# Nanobody variants against a putative Se/S carrier protein

Target, the putative Se/S carrier protein-like domain-containing protein from Tissierellia: MIKEEFCVAVFNSTNHAIQGERILKDRNIKIKVIPTPREITASCGLSIRFDKNFLEEVLSCIQSTSLNIKGIYEIMRENGKRIVSKVY

Starting nanobody, numbered sequentially along the chain: QVQLVESGGGSVQAGGSLRLSCAASGNTSGIRTYGWFRQAPGKEREGVAALNLLLGTTYYADSVKGRFTVSLDNAKNTVYLQMNSLKPEDTALYYCAARNYYVLKGNLDESQVDYWGQGTQVTVSA

The predicted pose of the binder on its target:
């Protein structure tokens, strides 16, 4: 009610985004493909949104697989403000 | 808004041990990785160790792997570097570092360090 928190993974290309969707879904991570938020500078207009609770699993995927993510941002809405923090 | 203060440096003979401490103060809630860097005379600063605070994973430079251990005491906001089996090549100014960014895949690059300590000297004699 006061806070909304989620993560956005951004990619260097559409191919990386498509591969990323496939890898994360195979790991049963609940994701949603979205247009890249305007606050985030990215090479690709497609991004993957996921709940903050999956961040550890996503980081583990980057560590252990061919998942190629340009960056991950944490987005928080507090008191009508949207705060964007790069976490990877 | 984060201050990092190193201590525990000094002189030791080869084969000896030292434990470096780094006390973190200020608004530390945004820190996602702690690390240690070192700079030997006439050389560029290099990454030594990192601790990813979410995964709990640690990463080490090949030159120190098996000899150095990074750890965190959350209650004291203090990062440690235990240095065993020290060699003259370990002589350097050692820096504590903190990042608002998670480190993965052994990436010890300093380009995204957000906060630096002032450094503590470690001298290892033959």

All structures and changes in binding reported here were predicted, not measured.

Variant 1. R32H and L54N replaced the binder's CDR1 arginine, which formed a salt bridge with target E74 and touched V87, and a CDR2 leucine lying against target L55 and E56. According to the prediction, the variant bound far worse than the template, the starting nanobody. It could not be placed reliably on the target. Histidine is shorter and mostly uncharged, and asparagine is polar, so either could have been responsible.

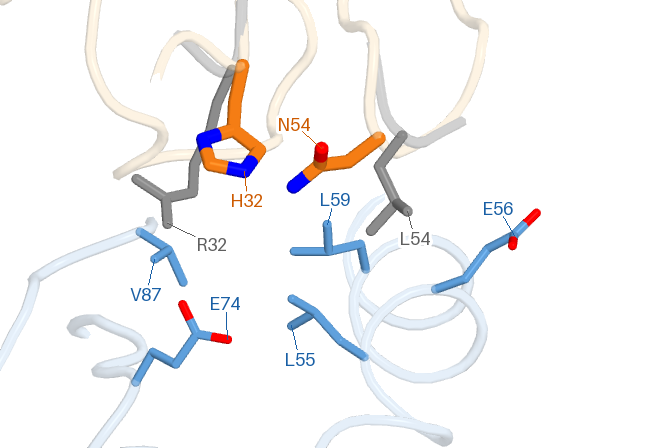
R32H and L54N overlaid on the template's pose near target L55, E56, E74 and V87, with old side chains gray, new ones orange and target residues blue. In every panel, a dashed line is a polar contact in that particular model; the text goes by what most predictions agree on, which may be fewer bonds.

Variant 2. Y101L and L104K changed two CDR3 residues: Y101 had touched target V87, and L104 had rested against target L59, I62 and Y88. The computed call was that binding fell sharply. No dependable complex emerged. A charge beside those hydrophobic residues was one plausible cause.

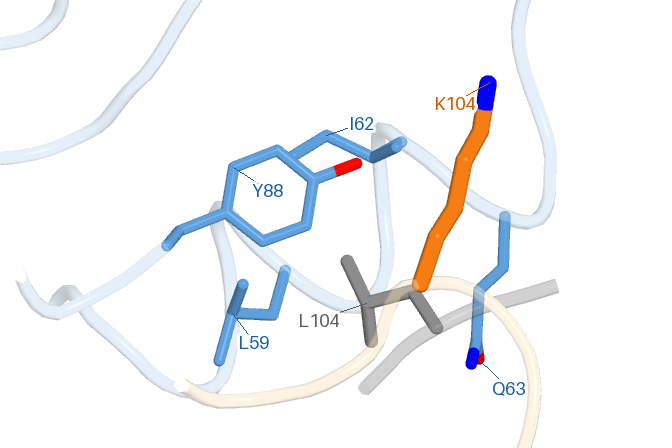
L104K with target L59, I62, Q63 and Y88.

Variant 3. Y101I was paired with L104K, again replacing the contacts with target V87 and with L59, I62 and Y88. With these applied, the modelled interaction weakened. I101 touched target K86 and V87, but K104 kept only Y88, and binder Y59 and K105 lost contacts with the target helix. Lysine probably suited that hydrophobic surface poorly. Only position 101 differed from variant 2, so isoleucine fared better than leucine in this background.

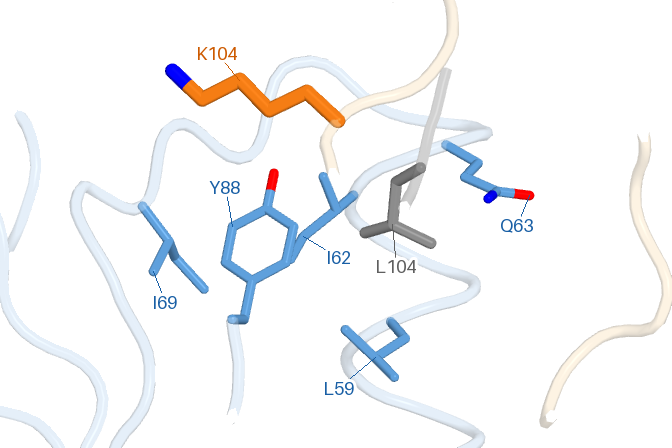
L104K with target L59, I62, Q63, I69 and Y88.

Variant 4. R32G and Y102N removed the salt bridge to target E74 and a CDR3 ring that touched target L59 and V87. Y102 also made a backbone-to-backbone hydrogen bond with V87. The predicted outcome was a heavily destabilized complex. Its geometry was uncertain, perhaps because both mutations stripped side-chain cover from target V87.

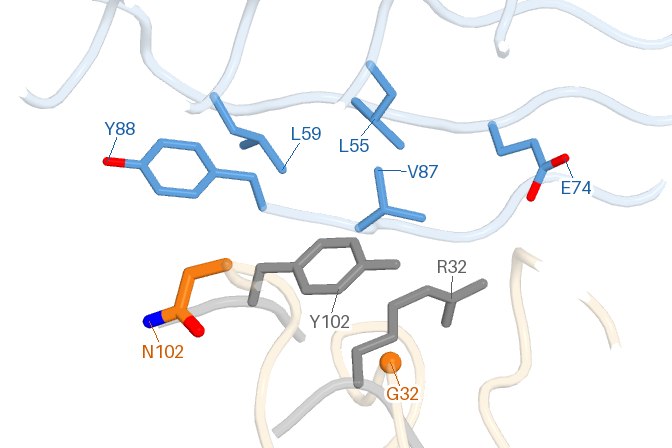
R32G and Y102N with target L55, L59, E74, V87 and Y88.

Variant 5. L55Y and K105R enlarged a CDR2 leucine touching target E56 and L59, and a CDR3 lysine that touched and hydrogen-bonded to target I62 and Q63. In our computational screen, the pair was predicted to weaken binding greatly. No trustworthy placement was found. The extra bulk may have crowded the helix.

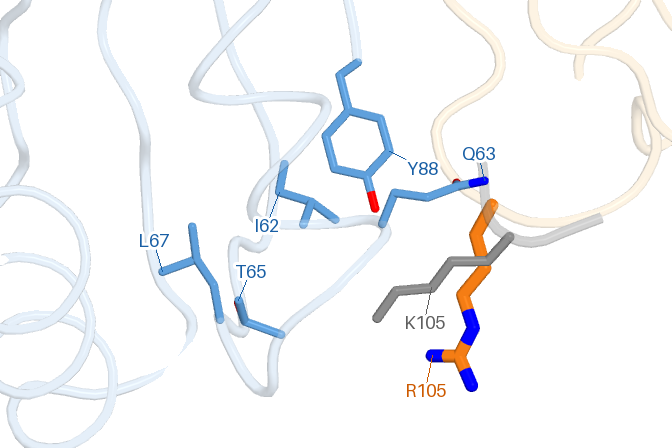
K105R overlaid on the template's pose near target I62, Q63, T65, L67 and Y88.

Variant 6. Y101G and L104F removed the side chain on target V87 and put a ring in place of the leucine against target L59, I62 and Y88. According to the prediction, binding was far poorer than the template's. The binding mode was unresolved. Glycine may have loosened CDR3, or phenylalanine may have fitted badly.

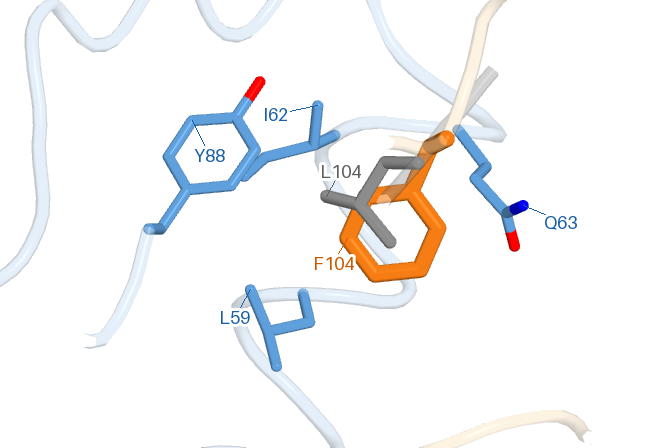
L104F with target L59, I62, Q63 and Y88.

Variant 7. L54S and Y101T put small hydroxyl side chains where the binder had touched target L55 and E56, and V87, respectively. The predicted call was a steep drop in binding. The model settled on no clear complex, possibly because nonpolar surface was lost from both loops.

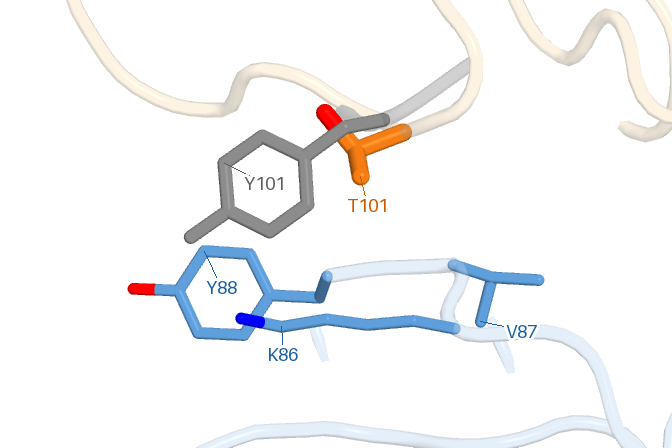
Y101T with target K86, V87 and Y88.

Variant 8. L54S and Y102L shrank the leucine on target L55 and E56 and the tyrosine spanning target L59 and V87. With both applied, the interaction was expected to weaken greatly. Placement was again unreliable. Sharing L54S with variant 7 made serine suspect, although neither variant isolated it.

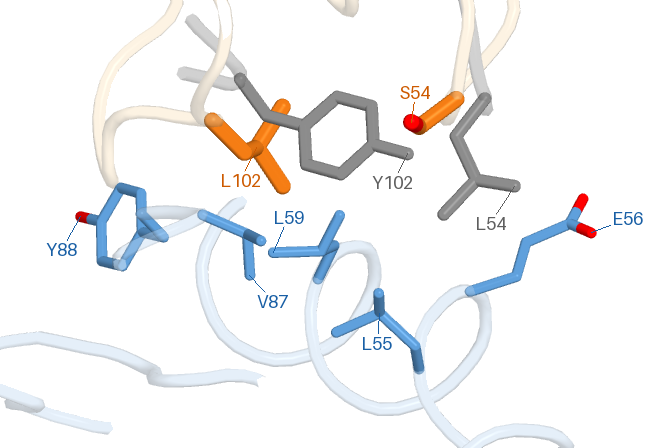
L54S and Y102L overlaid on the template's pose near target L55, E56, L59, V87 and Y88.

Variant 9. R32Y and L55V replaced the arginine paired with target E74 and shortened the leucine on target E56 and L59. The computed outcome was severe destabilization of the complex. No credible structure resulted. Tyrosine lacks arginine's charge, and valine may have fallen short of the helix.

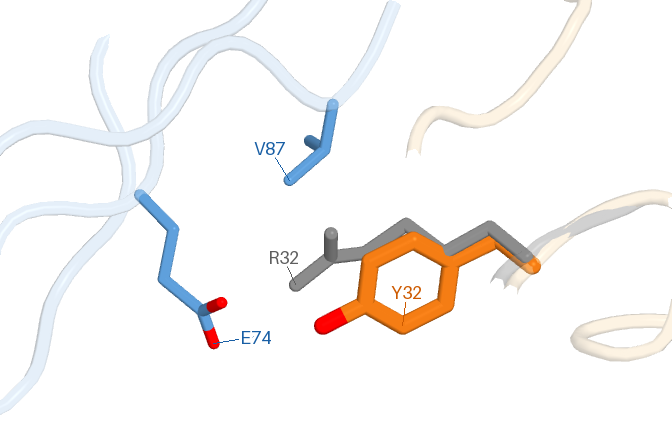
R32Y overlaid on the template's pose near target E74 and V87.

Variant 10. R99F and Y101I changed a CDR3 arginine with no stable target contact and the tyrosine on target V87. In our screen, the pair was predicted to strengthen binding, and this variant became the template. I101 touched target K86, V87 and Y88, while F99 made no lasting contact. Binder L104 gained target Q63, binder Y59 lost it, and binder K105 lost its hydrogen bond to target I62. Branched isoleucine may have sat better along the strand, though an indirect effect of F99 was also possible.

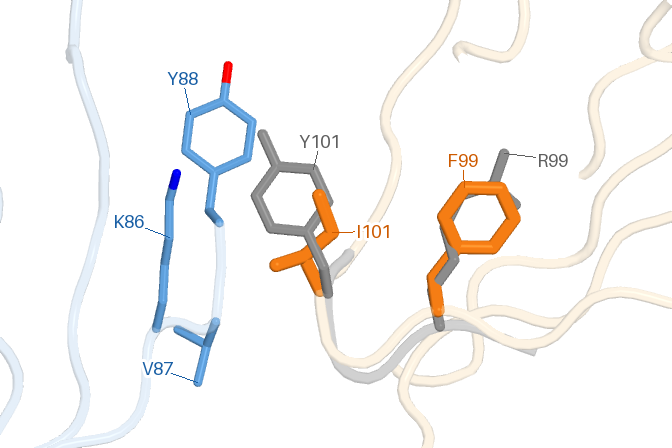
R99F and Y101I with target K86, V87 and Y88.

Variant 11. R32D and L104F reversed the charge facing target E74 and enlarged the leucine now touching target L59, I62, Q63 and Y88. According to the prediction, the variant bound much more weakly than the template. Its position on the target was uncertain. Aspartate could have repelled E74, and phenylalanine had also accompanied the large loss in variant 6.

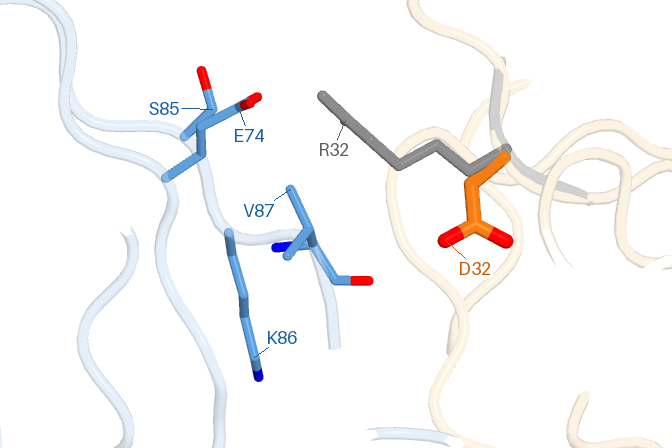
R32D overlaid on the template's pose near target E74, S85, K86 and V87.

Variant 12. L108F and Q112N changed two CDR3 residues that lacked consistent target contacts. The computed call was that binding rose, and both were carried forward. Neither new side chain held a target contact, but binder N107 now touched target Y88. The mutations may have shifted the loop.

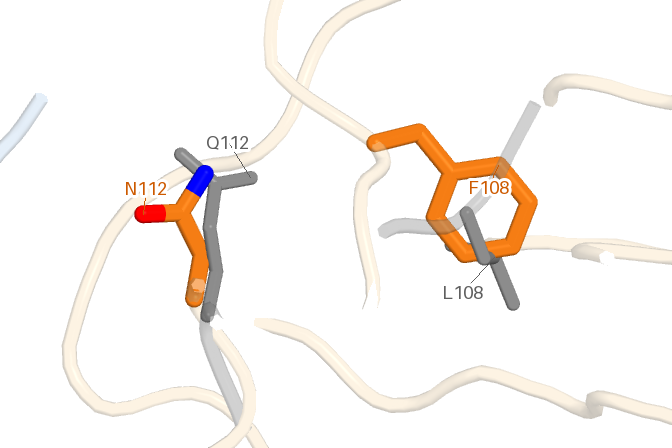
L108F and Q112N, with no target residue near enough to draw.

Variant 13. T57N and L104Y replaced a CDR2 threonine that grazed target Q63 and the leucine against target L59, I62, Q63 and Y88. With these applied, the modelled interaction weakened drastically. No reliable arrangement emerged. As with phenylalanine, a ring at 104 probably fitted poorly, although T57N could have contributed.

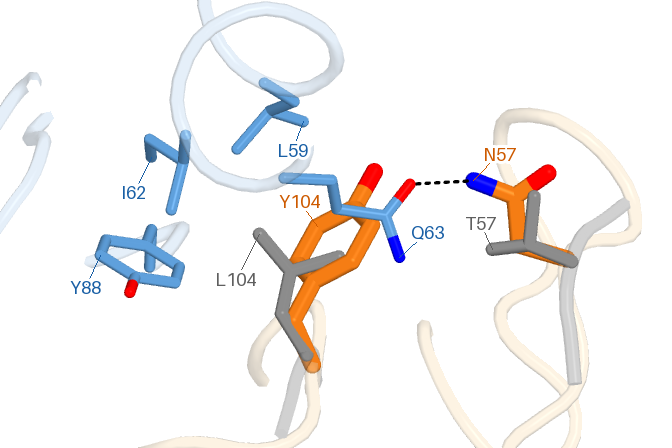
T57N and L104Y with target L59, I62, Q63 and Y88.

Variant 14. T33S and N100K changed a CDR1 threonine with no persistent target contact and a CDR3 asparagine that brushed target K86. The predicted outcome was a more stable complex, and the variant became the template. S33 still made no lasting contact and K100 only brushed K86, so the contacts did not explain the gain.

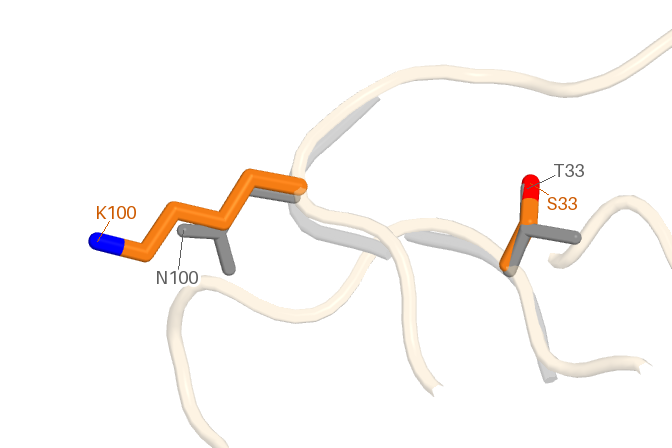
T33S and N100K, with no target residue near enough to draw.

Variant 15. R32L and L54G replaced the arginine, which in this template touched target V87 without the salt bridge, and the leucine on target L55 and E56. In our screen, the pair was predicted to weaken binding substantially. L32 kept V87, whereas G54 lost target L55 and only skimmed E56. Lost helix contact was a likely cause, consistent with the asparagine and serine variants at 54.

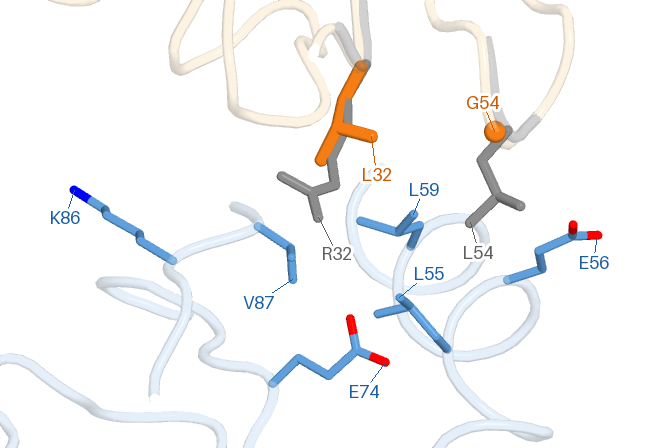
R32L and L54G with target L55, E56, L59, E74, K86 and V87.

Variant 16. Y102L and N107Q replaced the tyrosine, now touching target L55, L59 and V87, and the asparagine on target Y88. According to the prediction, binding was far below the template's. L102 kept L59, V87 and the backbone hydrogen bond but lost target L55. Q107 kept Y88, and binder R32 regained its salt bridge to target E74. The ring's broader reach probably mattered, though Y102L was not isolated.

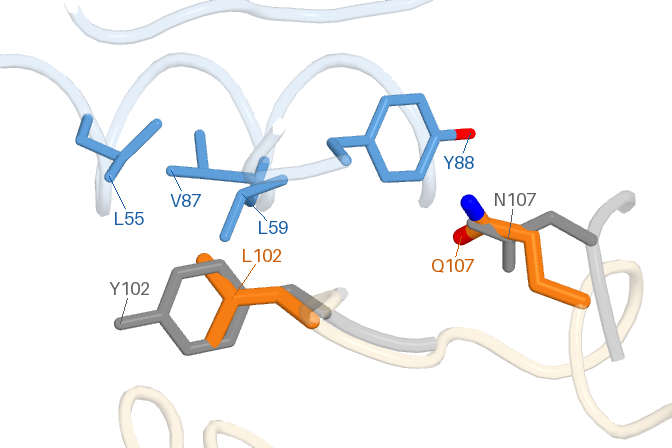
Y102L and N107Q with target L55, L59, V87 and Y88.

Variant 17. I101V and L104M altered the isoleucine on target K86, V87 and Y88 and the leucine now touching target I62, Q63 and Y88. The computed call was that binding went down. Both kept their partners, and M104 added target L59. Contacts alone did not explain the loss; valine's smaller size or methionine's flexibility may have contributed.

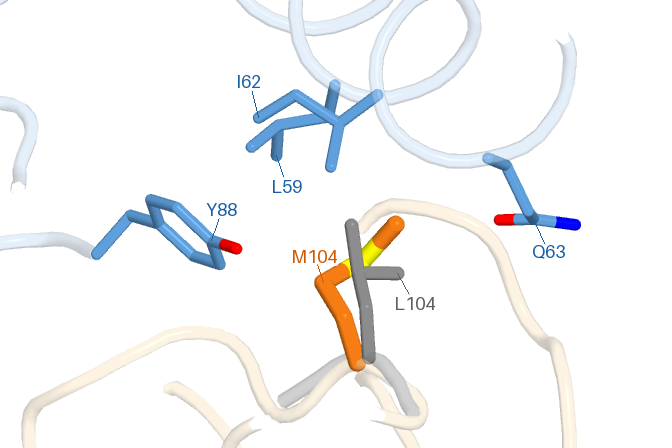
L104M with target L59, I62, Q63 and Y88.

Variant 18. R32I and L104I put isoleucine in place of the arginine on target V87 and the leucine on target I62, Q63 and Y88. With both applied, the interaction was expected to weaken sharply. The complex could not be modelled reliably. Branching next to the backbone may have suited either site poorly.

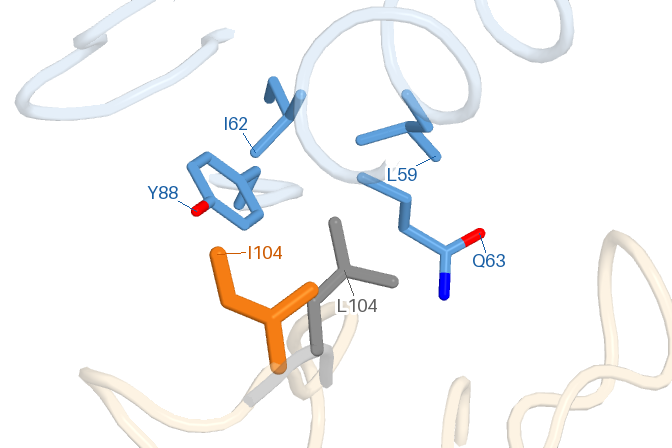
L104I overlaid on the template's pose near target L59, I62, Q63 and Y88.

Variant 19. I101Q and N107M replaced the isoleucine on target K86, V87 and Y88 and the asparagine on target Y88. The predicted outcome was a less stable complex. Both kept those contacts, while binder R32 regained its salt bridge to target E74 and binder Y59 its hydrogen bond to target Q63. The contacts did not account for the loss, though polar glutamine may have suited the strand less well.

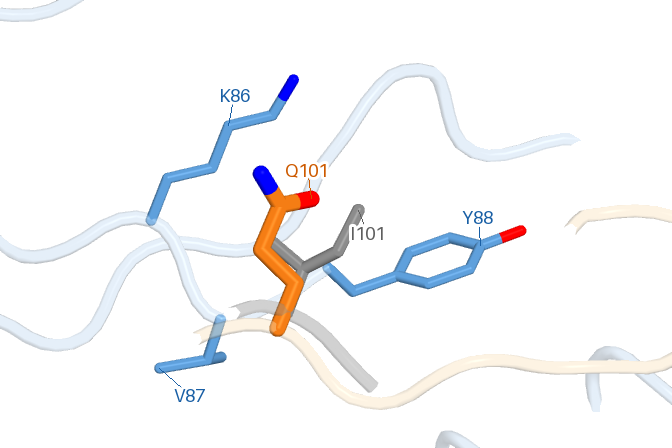
I101Q with target K86, V87 and Y88.

Variant 14 was the best overall, carrying T33S, R99F, N100K, Y101I, L108F and Q112N. It had a confidently modelled interface and was predicted to bind far better than the starting nanobody.

Final sequence: QVQLVESGGGSVQAGGSLRLSCAASGNTSGIRSYGWFRQAPGKEREGVAALNLLLGTTYYADSVKGRFTVSLDNAKNTVYLQMNSLKPEDTALYYCAAFKIYVLKGNFDESNVDYWGQGTQVTVSA

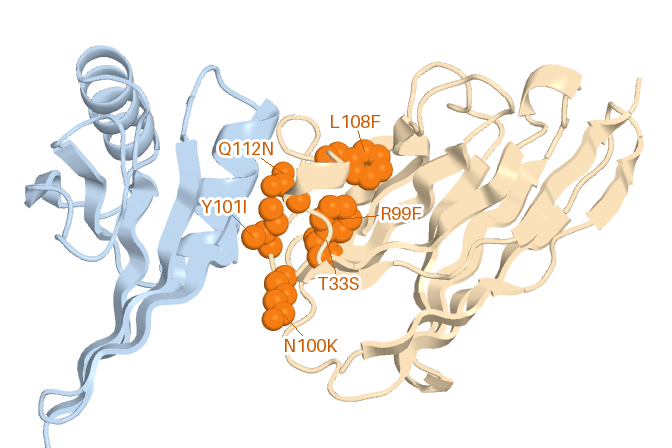
The final complex, with the target pale blue, the binder pale orange and side chains differing from the start as orange spheres.

The predictions favored largely hydrophobic coverage of the target's helix (L55 to Q63) and strand (K86 to Y88). On the binder, that meant leucines at 54 and 55 against the helix, isoleucine at 101 along the strand, and tyrosine at 102 spanning both, with its backbone bonded to target V87. Leucine was preferred at 104, against target I62, Q63 and Y88, with N107 also on Y88. Arginine was favored at 32, touching target V87, although its salt bridge was absent from the best design.

Because mutations came in pairs, these preferences remained inferences. The predictions argued against replacing R32, small or polar residues at 54, resizing 55, losing the ring at 102, and charge, rings or altered aliphatic shape at 104. They favored keeping that core while exploring nearby loop positions with little direct target contact, where five of the six retained mutations lay.